Fitting a helical minibinder to a GNAT family acetyltransferase

A protein surface that mixes nonpolar and charged groups poses a problem of balance. A binder gains by shielding nonpolar atoms from water, but it pays for each polar group that it buries without a partner. The site considered here, on an acetyltransferase (GNAT) family protein from Actinopolyspora, presented such a mixture, with tryptophan, leucine and proline side chains lying among arginines, glutamines and acidic residues.

The target sequence was: MSVEIRKAERGEEQRLTWIQRQAWSPETSPAPPRPSGESIFDGHVEAGNVLVADASGLAVGFSKLVPLTTSSPRLAGTGDHVQQLHGLSVLPDHRGRGIARMMLAAVRAESLRRGATRVTLRVLGTNQRAMRLYRAAGYEVEGRLRGEFRIGDRFVDEVLMALELSS

The starting binder, 78 residues long, was: MDDDDDDDDERARRREVERHMRRRMEDMAEALRDGIVSLDEAYRQLMATAEEWLEYYGLPGLRRRYERILRRWARRFR

In silico complex, binder last:
């Protein structure tokens, strides 16, 4: 089965929200699942900031890659070199097929095209699978916020990771 | 004695899987009604989710039970 990474298109909102809900678990997010009627193109996120894994014409995963200055406009001039990776979702029945690695390669390539020298992300300390994936893609831990969230009866760390981009 | 502790722990893990799967099945039913997903895709996603969660909770022996549950659930949408 052929998988391509492309930018999202208008009209995919329901499918992408559904993908995010299917990928959600307590280990991956401190917030409840996004409501089924709520668009992932909410606020400052546009289709051009969303990369989609397309399996033979069907979206099966996505990730949001947002310039820091889009989410924090007051940092224009000082934050122009930073992209933020806001999650990485792959449908359960498509996991283990290298799709997440393909999306991370696309994140890197798109960040370079945007002129970025850094890509940052946040991941729950309970999400060991994601941390291994990011590390294999060249991300390194830069910080740990201990006990940042309470999920059920447990306090969960938030881990800050970054990829340094050359040239 | 150890058997009693193992049974209580297993029951707790089984309840947790059941809770998560119930929520996921309800969400999938909504997606089916909204035309977001086909029944075949819905079934595949639910089975894959069940397999992941059963592995995570150390309950692989319940795979056939969930297969039966999800087949029964799917028949409601024929």
């Amino acid at each position: 089965m052929s998988v391509e990474i492309r930018k999202a298109e208008r009209g995919e909102e329901q499918r992408l929200t559904w993908i995010q809900r299917q990928a959600w678990s307590p280990e991956t997010s401190p917030a409840p699942p996004r409501p089924s009627g709520e668009s992932i193109f909410d606020g400052h996120v546009e289709a051009g900031n969303v990369l989609v894994a397309d399996a033979s014409g069907l979206a099966v995963g996505f990730s949001k890659l947002v310039p820091l200055t889009t989410s924090s406009p007051r940092l224009a001039g000082t934050g122009d070199h930073v992209q933020q990776l806001h999650g990485l979702s792959v449908l359960p029945d498509h996991r283990g097929r290298g799709i997440a690695r393909m999306m991370l390669a696309a994140v890197r390539a798109e960040s370079l095209r945007r002129g970025a020298t850094r890509v940052t992300l946040r991941v729950l300390g309970t999400n060991q699978r994601a941390m291994r994936l990011y590390r294999a893609a060249g991300y390194e831990v830069e910080g740990r916020l201990r006990g940042e969230f309470r999920i059920g009866d447990r306090f969960v760390d938030e881990v800050l990771m970054a990829l340094e981009l050359s040239s | 004695m150890d058997d009693d502790d193992d049974d209580d722990d297993e029951r707790a893990r089984r309840r947790e899987v059941e809770r998560h799967m119930r929520r996921r099945m309800e969400d999938m039913a909504e997606a089916l009604r909204d035309g977001i997903v086909s029944l075949d895709e819905a079934y595949r996603q639910l089975m894959a989710t069940a397999e992941e969660w059963l592995e995570y909770y150390g309950l692989p022996g319940l795979r056939r039970r969930y297969e039966r549950i999800l087949r029964r659930w799917a028949r409601r949408f024929r």

The binder faced the target with two helices and the loop between them. Each candidate was made from the best design so far, called the working design, and compared with it. All structures and binding effects came from computer models, and none was measured.

Engineered into the starting design, the Gln45Val change was predicted to tighten binding greatly. Gln45, in the binder's second helix, had rested against target Trp18, Leu91 and Asp93 and formed hydrogen bonds with the aspartate. Valine gave up those bonds and lay against target Trp18, Gln22 and Pro92. A compact nonpolar side chain probably suited the surroundings of the tryptophan better than an amide, which is costly to remove from water. The change was carried forward.

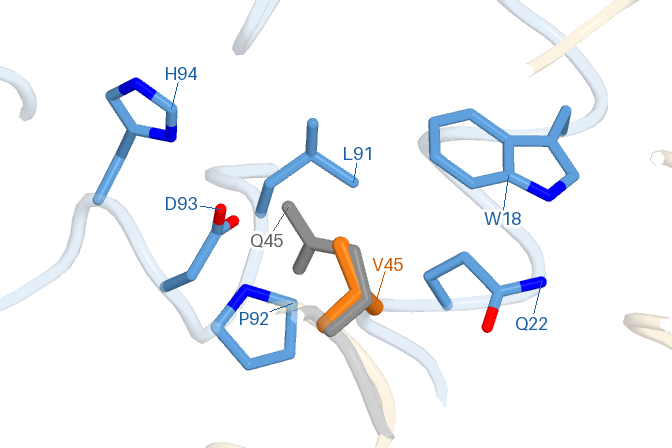
Gln45Val, with the old side chain in gray, the new one in orange, and target residues including Trp18, Gln22, Pro92 and Asp93 in blue. Here and below, any dashes link polar atoms that lie close in one sampled model; only those that persist from model to model count as bonds in the text.

After Ala31Leu, Arg44Ile, Ala48Phe and Tyr56Arg, the binder was predicted to hold the target far more loosely than the working design did. Ala31 in the first helix had grazed target Trp18, while in the second helix Arg44 had paired with target Asp93, Ala48 had sat against Pro92 and Asp93, and Tyr56 had just reached Glu27. The candidate could not be placed reliably on the target, so its contacts were unknown. A lost charge pair and crowding at the former alanines were plausible causes, but no single change could be blamed.

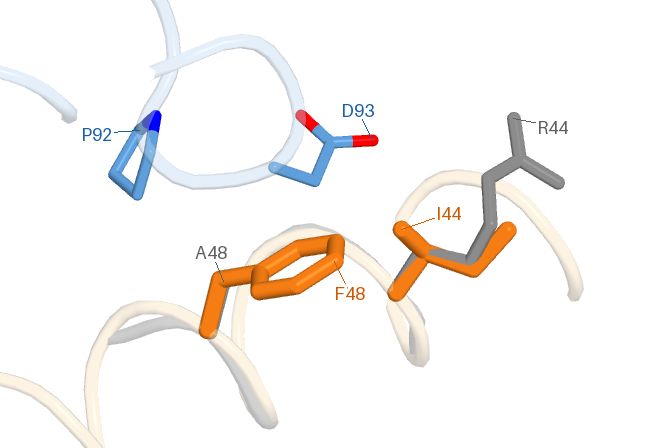
Ala48Phe and Arg44Ile near target Pro92 and Asp93, with the candidate laid onto the earlier design's pose.

The Glu41Gln candidate was classed as strongly reducing predicted affinity. Glu41, in the second helix, had formed a salt bridge with target Arg15 and leaned on Trp18. Glutamine, similar in size but uncharged, made only a hydrogen bond to Arg15, and both it and binder Val45 lost contact with the tryptophan. The carboxylate therefore appeared to matter for its charge, and perhaps for holding the nearby packing in place.

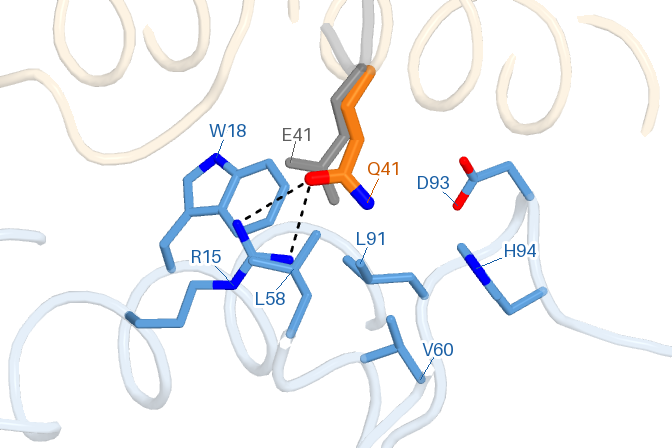
Glu41Gln among target residues including Arg15, Trp18 and Asp93.

Introduced together, Glu30Met, Asp34Tyr, Glu41Tyr and Val45Phe greatly loosened the modelled binding. The binder adopted a different pose. In its first helix, Met30 met target Pro26 and Glu27 instead of Ser36, and Tyr34 reached target Ile151 and Gly152. In its second, Tyr41 moved to target Pro32 and Pro33, and Phe45 to Arg21 and Pro33. These new contacts apparently did not repay the loss of those that positions 41 and 45 had made around target Arg15 and Trp18.

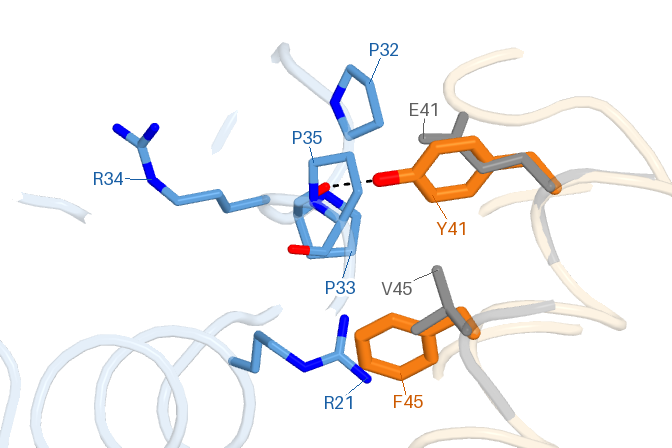
Glu41Tyr and Val45Phe near target Arg21, Pro32 and Pro33, with the old binder laid onto the new pose.

After Arg24Leu, the binder was expected to grip the target much more weakly than the working design. From the first helix, Arg24 had donated hydrogen bonds to the target backbone at Gln22 and Trp24, whereas leucine simply rested on Gln22. In addition, binder Arg23 now touched target Pro33 and came close to target Arg21, a charge of the same sign. In this sequence, the lost bonds and the new repulsion may both have contributed.

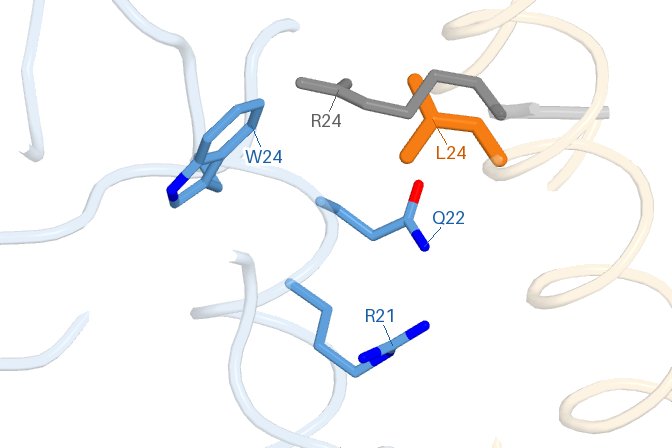
Arg24Leu beside target Arg21, Gln22 and Trp24.

The Glu41Leu candidate showed a large fall in computed affinity. Leucine retained the contact with target Trp18 but could not form the salt bridge to Arg15. Since a neutral polar residue and a nonpolar one had now both fared badly here, the negative charge was the likeliest explanation for the advantage of glutamate.

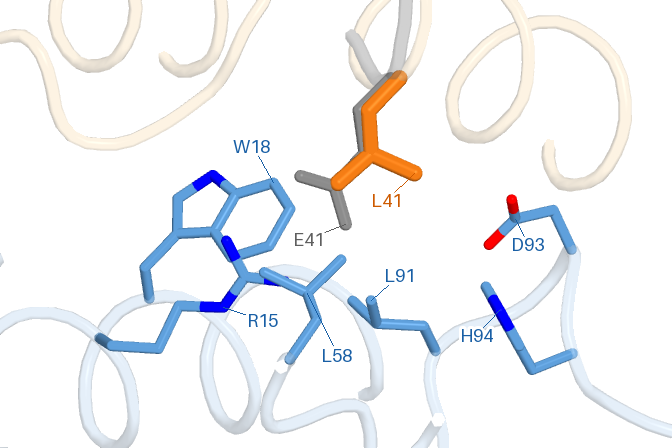
Glu41Leu among target residues including Arg15, Trp18 and Leu91.

Built into the working design, Val37Phe was predicted to loosen binding. Val37, in the binder's connecting loop, had touched only target Trp18, and the larger ring reached Arg15, Gln22 and Leu91 as well. However, binder Met28, Glu41 and Val45 all lost their packing against Trp18, although binder Asp27 gained some. The phenylalanine seemed to have made its contacts at the expense of its neighbours.

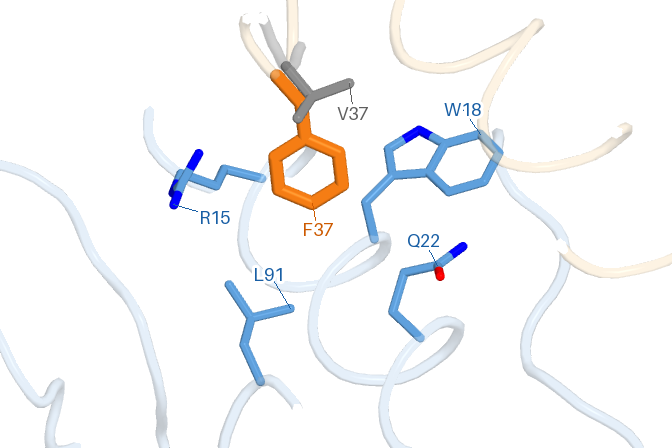
Val37Phe with target Arg15, Trp18, Gln22 and Leu91.

After Glu30Asp, the modelled binder held on about as tightly as the working design. Glu30, in the first helix, had formed a hydrogen bond with target Ser36, and the shorter aspartate made no lasting contact. That bond was probably worth little, as is common where water can substitute for either partner. Glutamate was retained.

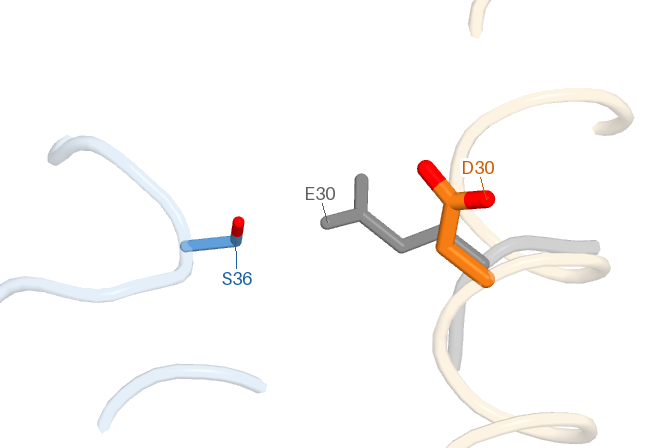
Glu30Asp near target Ser36.

The Glu30Trp candidate was classed as neutral for predicted affinity. Tryptophan also lost the bond to target Ser36, and its large ring found no stable partner. Tolerance of two such different replacements suggested that position 30 lay at the margin of the interface. The working design still carried only Gln45Val.

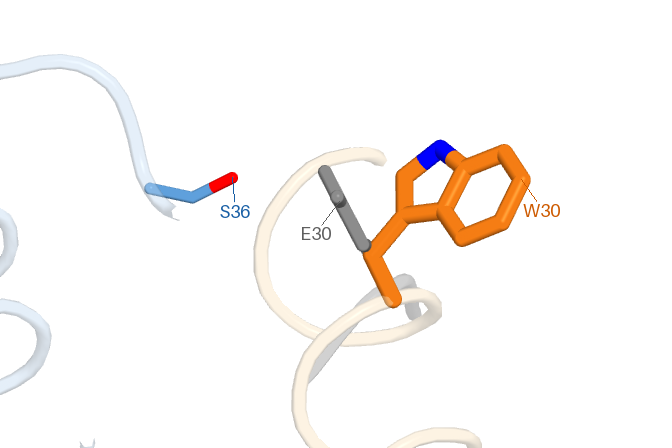
Glu30Trp near target Ser36.

Engineered into the working design, Val37Pro tightened the predicted binding. Proline lay against target Trp18 just as valine had, so the contacts alone did not explain the gain. Because its ring restricts backbone rotation, proline may have steadied the loop in a shape suited to the site, without the bulk of phenylalanine. The change was kept.

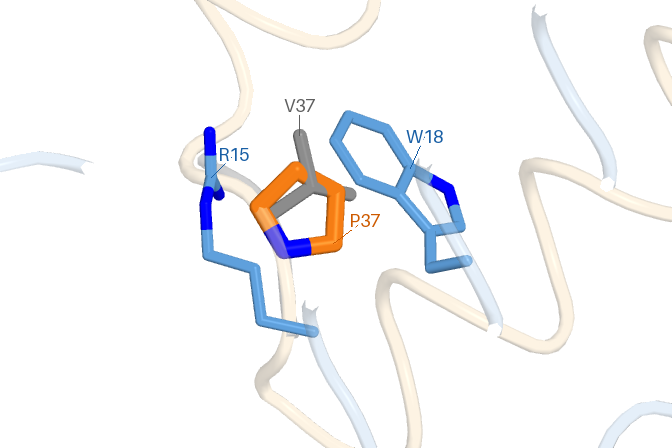
Val37Pro beside target Arg15 and Trp18.

After Arg23Tyr, the binder was predicted to hold the target about as firmly as the new working design. Arg23, in the first helix, had made no persistent contact, whereas tyrosine formed a hydrogen bond with target Arg21. The added bond apparently did little more than replace bonds to water, and the candidate was set aside.

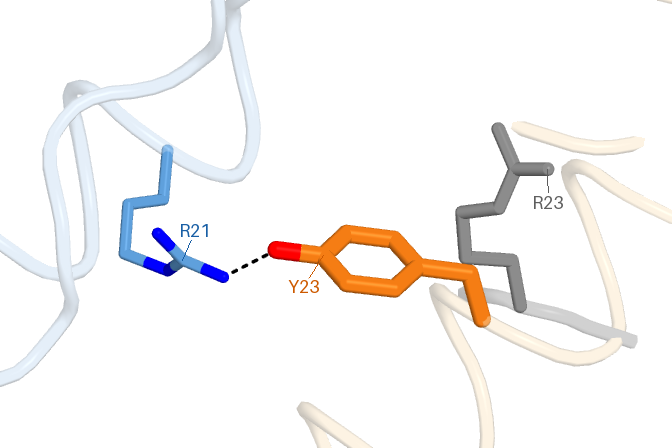
Arg23Tyr beside target Arg21.

The Arg44Glu candidate was classed as lowering predicted affinity. Arg44, in the second helix, had both lain against target Asp93 and formed a salt bridge with it. Glutamate still touched the aspartate but offered it a like charge, so the loss was most simply read as electrostatic.

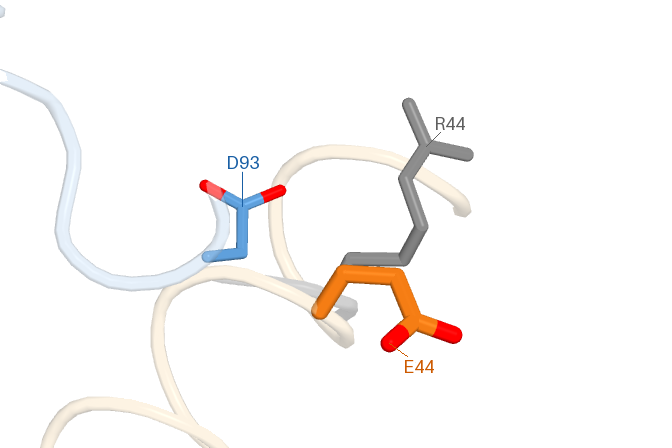
Arg44Glu beside target Asp93.

Made together in the working design, Met1Phe, Arg23Tyr, Arg24Leu and Met28Asn were predicted to tighten binding. Neither residue at the binder's amino terminus engaged the target steadily. In the first helix, Tyr23 settled against target Pro33, and Leu24 exchanged the arginine's hydrogen bonds to the target backbone for packing against Gln22. Where Met28 had simply rested on target Trp18, Asn28 formed hydrogen bonds with both Trp18 and Gln22. Elsewhere, binder His20 gained contact with target Trp24, binder Asp27 packed against target Arg21, and the backbone of binder Ile36 formed a hydrogen bond with target Arg15.

All four changes were carried forward, including Arg24Leu, which had been so unfavorable alone in an earlier working design. Possibly Asn28 made up for the missing polar contacts, while replacing Arg23 removed the repulsion from target Arg21. Neither Met28Asn nor Met1Phe was tested separately, however, and the gain could be assigned only to the combination.

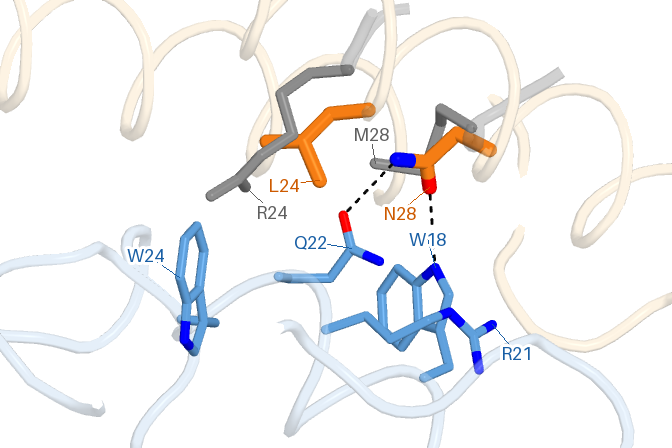
Arg24Leu and Met28Asn with target Trp18, Arg21, Gln22 and Trp24.

After Leu24Met, the binder's computed hold on the target was about equal to that of the working design. Methionine lay against target Gln22 as leucine had, although binder Val45 lost its contact with target Leu91. Two nonpolar side chains of similar volume seemed interchangeable here, and leucine stayed.

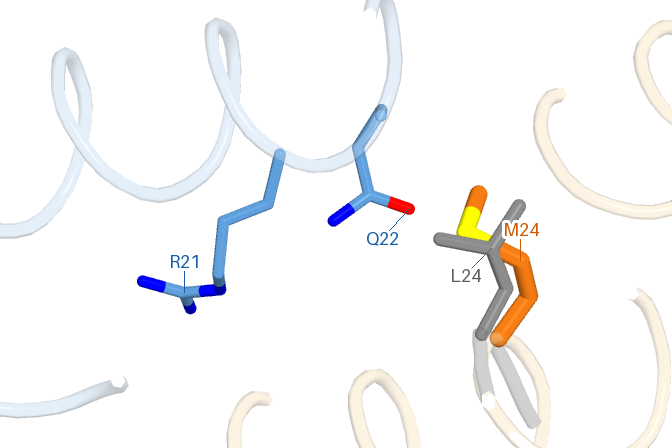
Leu24Met beside target Arg21 and Gln22.

The candidate combining Glu41Tyr, Val45Arg, Ala48Glu and Glu52Trp was classed as sharply reducing predicted affinity. No dependable bound arrangement emerged, so only the former contacts of these second-helix residues could guide interpretation. Glu41 and Glu52 had formed salt bridges with target Arg15 and Arg95, respectively, Val45 had lain against target Trp18, Gln22 and Leu91, and Ala48 had adjoined target Pro92 and Asp93. Removing those charge pairs while adding a charge at a largely nonpolar patch and an acid beside an acid probably spoiled this face of the helix, though the effects could not be separated.

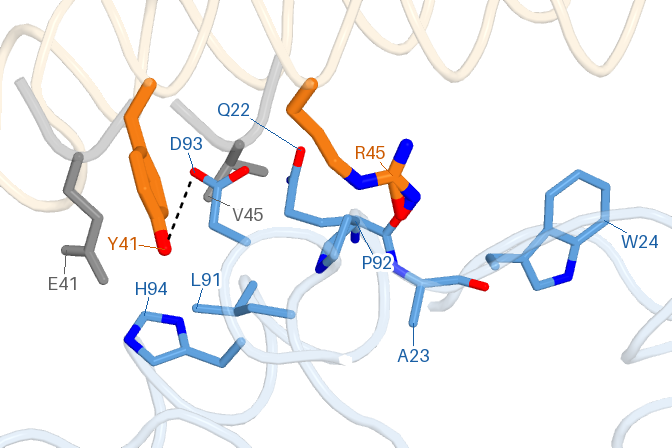
Val45Arg and Glu41Tyr with target residues including Gln22, Leu91, Pro92 and Asp93.

Placed in the working design, Glu52Asp was predicted to preserve binding. The shorter side chain no longer packed along target Arg95 but still formed the salt bridge with it. Length thus seemed to matter little here with the charge in place, and the change was not adopted.

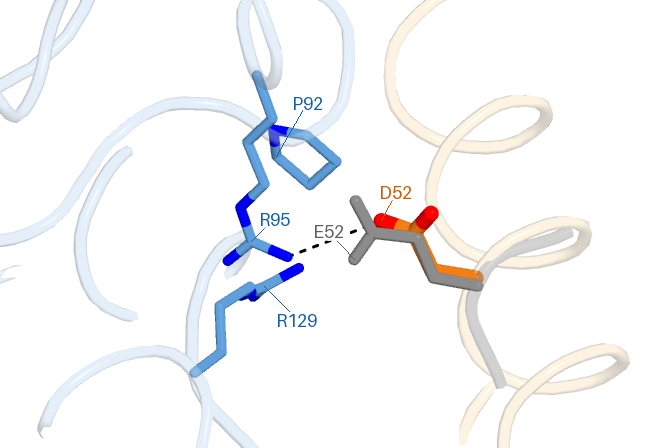
Glu52Asp with target Pro92, Arg95 and Arg129.

After Pro37Ala, the binder was expected to hold on about as tightly as the working design. Alanine maintained the loop's contact with target Trp18, and binder Ala31 also came against that ring. Because alanine lacks the constraint of proline, rigidity alone was an unlikely explanation for the earlier gain. A preference for a compact side chain without valine's branching fitted all the residues tried here better. Proline remained.

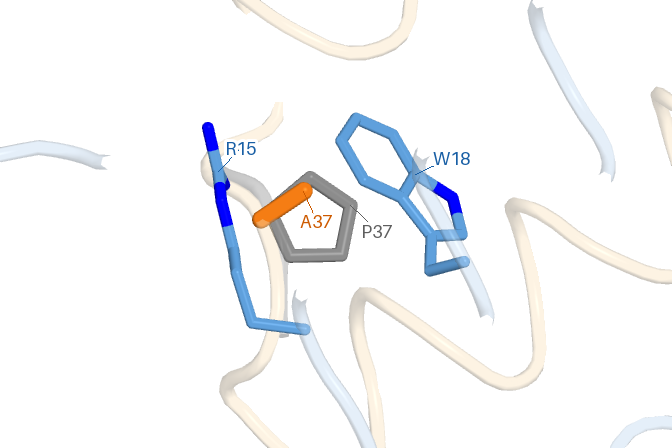
Pro37Ala beside target Arg15 and Trp18.

The Leu24Val candidate was classed as neutral for computed affinity. The shorter valine only brushed target Gln22, where leucine had made fuller contact. Close packing at this position therefore appeared to contribute little in the working design, which was left unchanged.

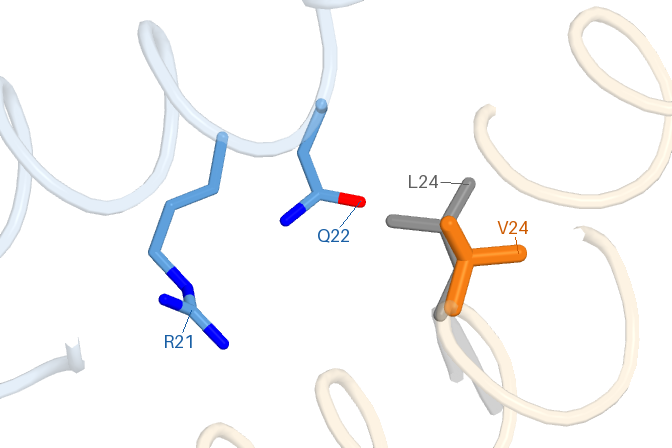
Leu24Val beside target Arg21 and Gln22.

The best design overall carried Met1Phe, Arg23Tyr, Arg24Leu, Met28Asn, Val37Pro and Gln45Val. It was predicted to bind far better than the starting binder, and its interface was modelled with confidence.

Its sequence was: FDDDDDDDDERARRREVERHMRYLMEDNAEALRDGIPSLDEAYRVLMATAEEWLEYYGLPGLRRRYERILRRWARRFR

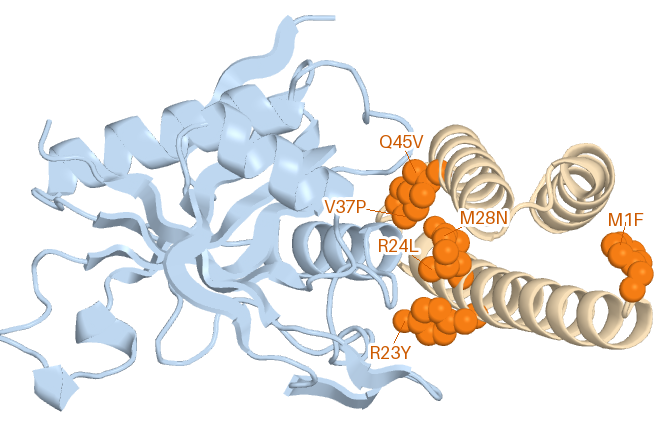
The whole final complex, with the target in pale blue, the binder in pale orange, and the side chains that differ from the start as orange spheres.

Taken together, the predictions favored a binder that surrounded target Trp18 with compact side chains: valine at position 45 and proline or alanine at 37, alongside the unchanged Ile36. Around this patch they favored complementary charges, above all binder Glu41 opposite target Arg15, and also binder Arg44 opposite target Asp93. Either acid served at binder position 52 opposite target Arg95, while binder Asp27 paired with target Arg21 but was never varied. In the first helix, the favored combination included Tyr23, a hydrogen-bonding Asn28, and leucine, methionine or valine at 24, and position 30 was permissive. The predictions argued against neutralizing Glu41, reversing the charge of Arg44, placing a bulky ring at 37, or exchanging Arg24 for leucine without the accompanying changes. They also disfavored both sets of changes that combined a large residue at 45 with the loss of Glu41, and the set that enlarged Ala31 and Ala48 while replacing Arg44 and Tyr56.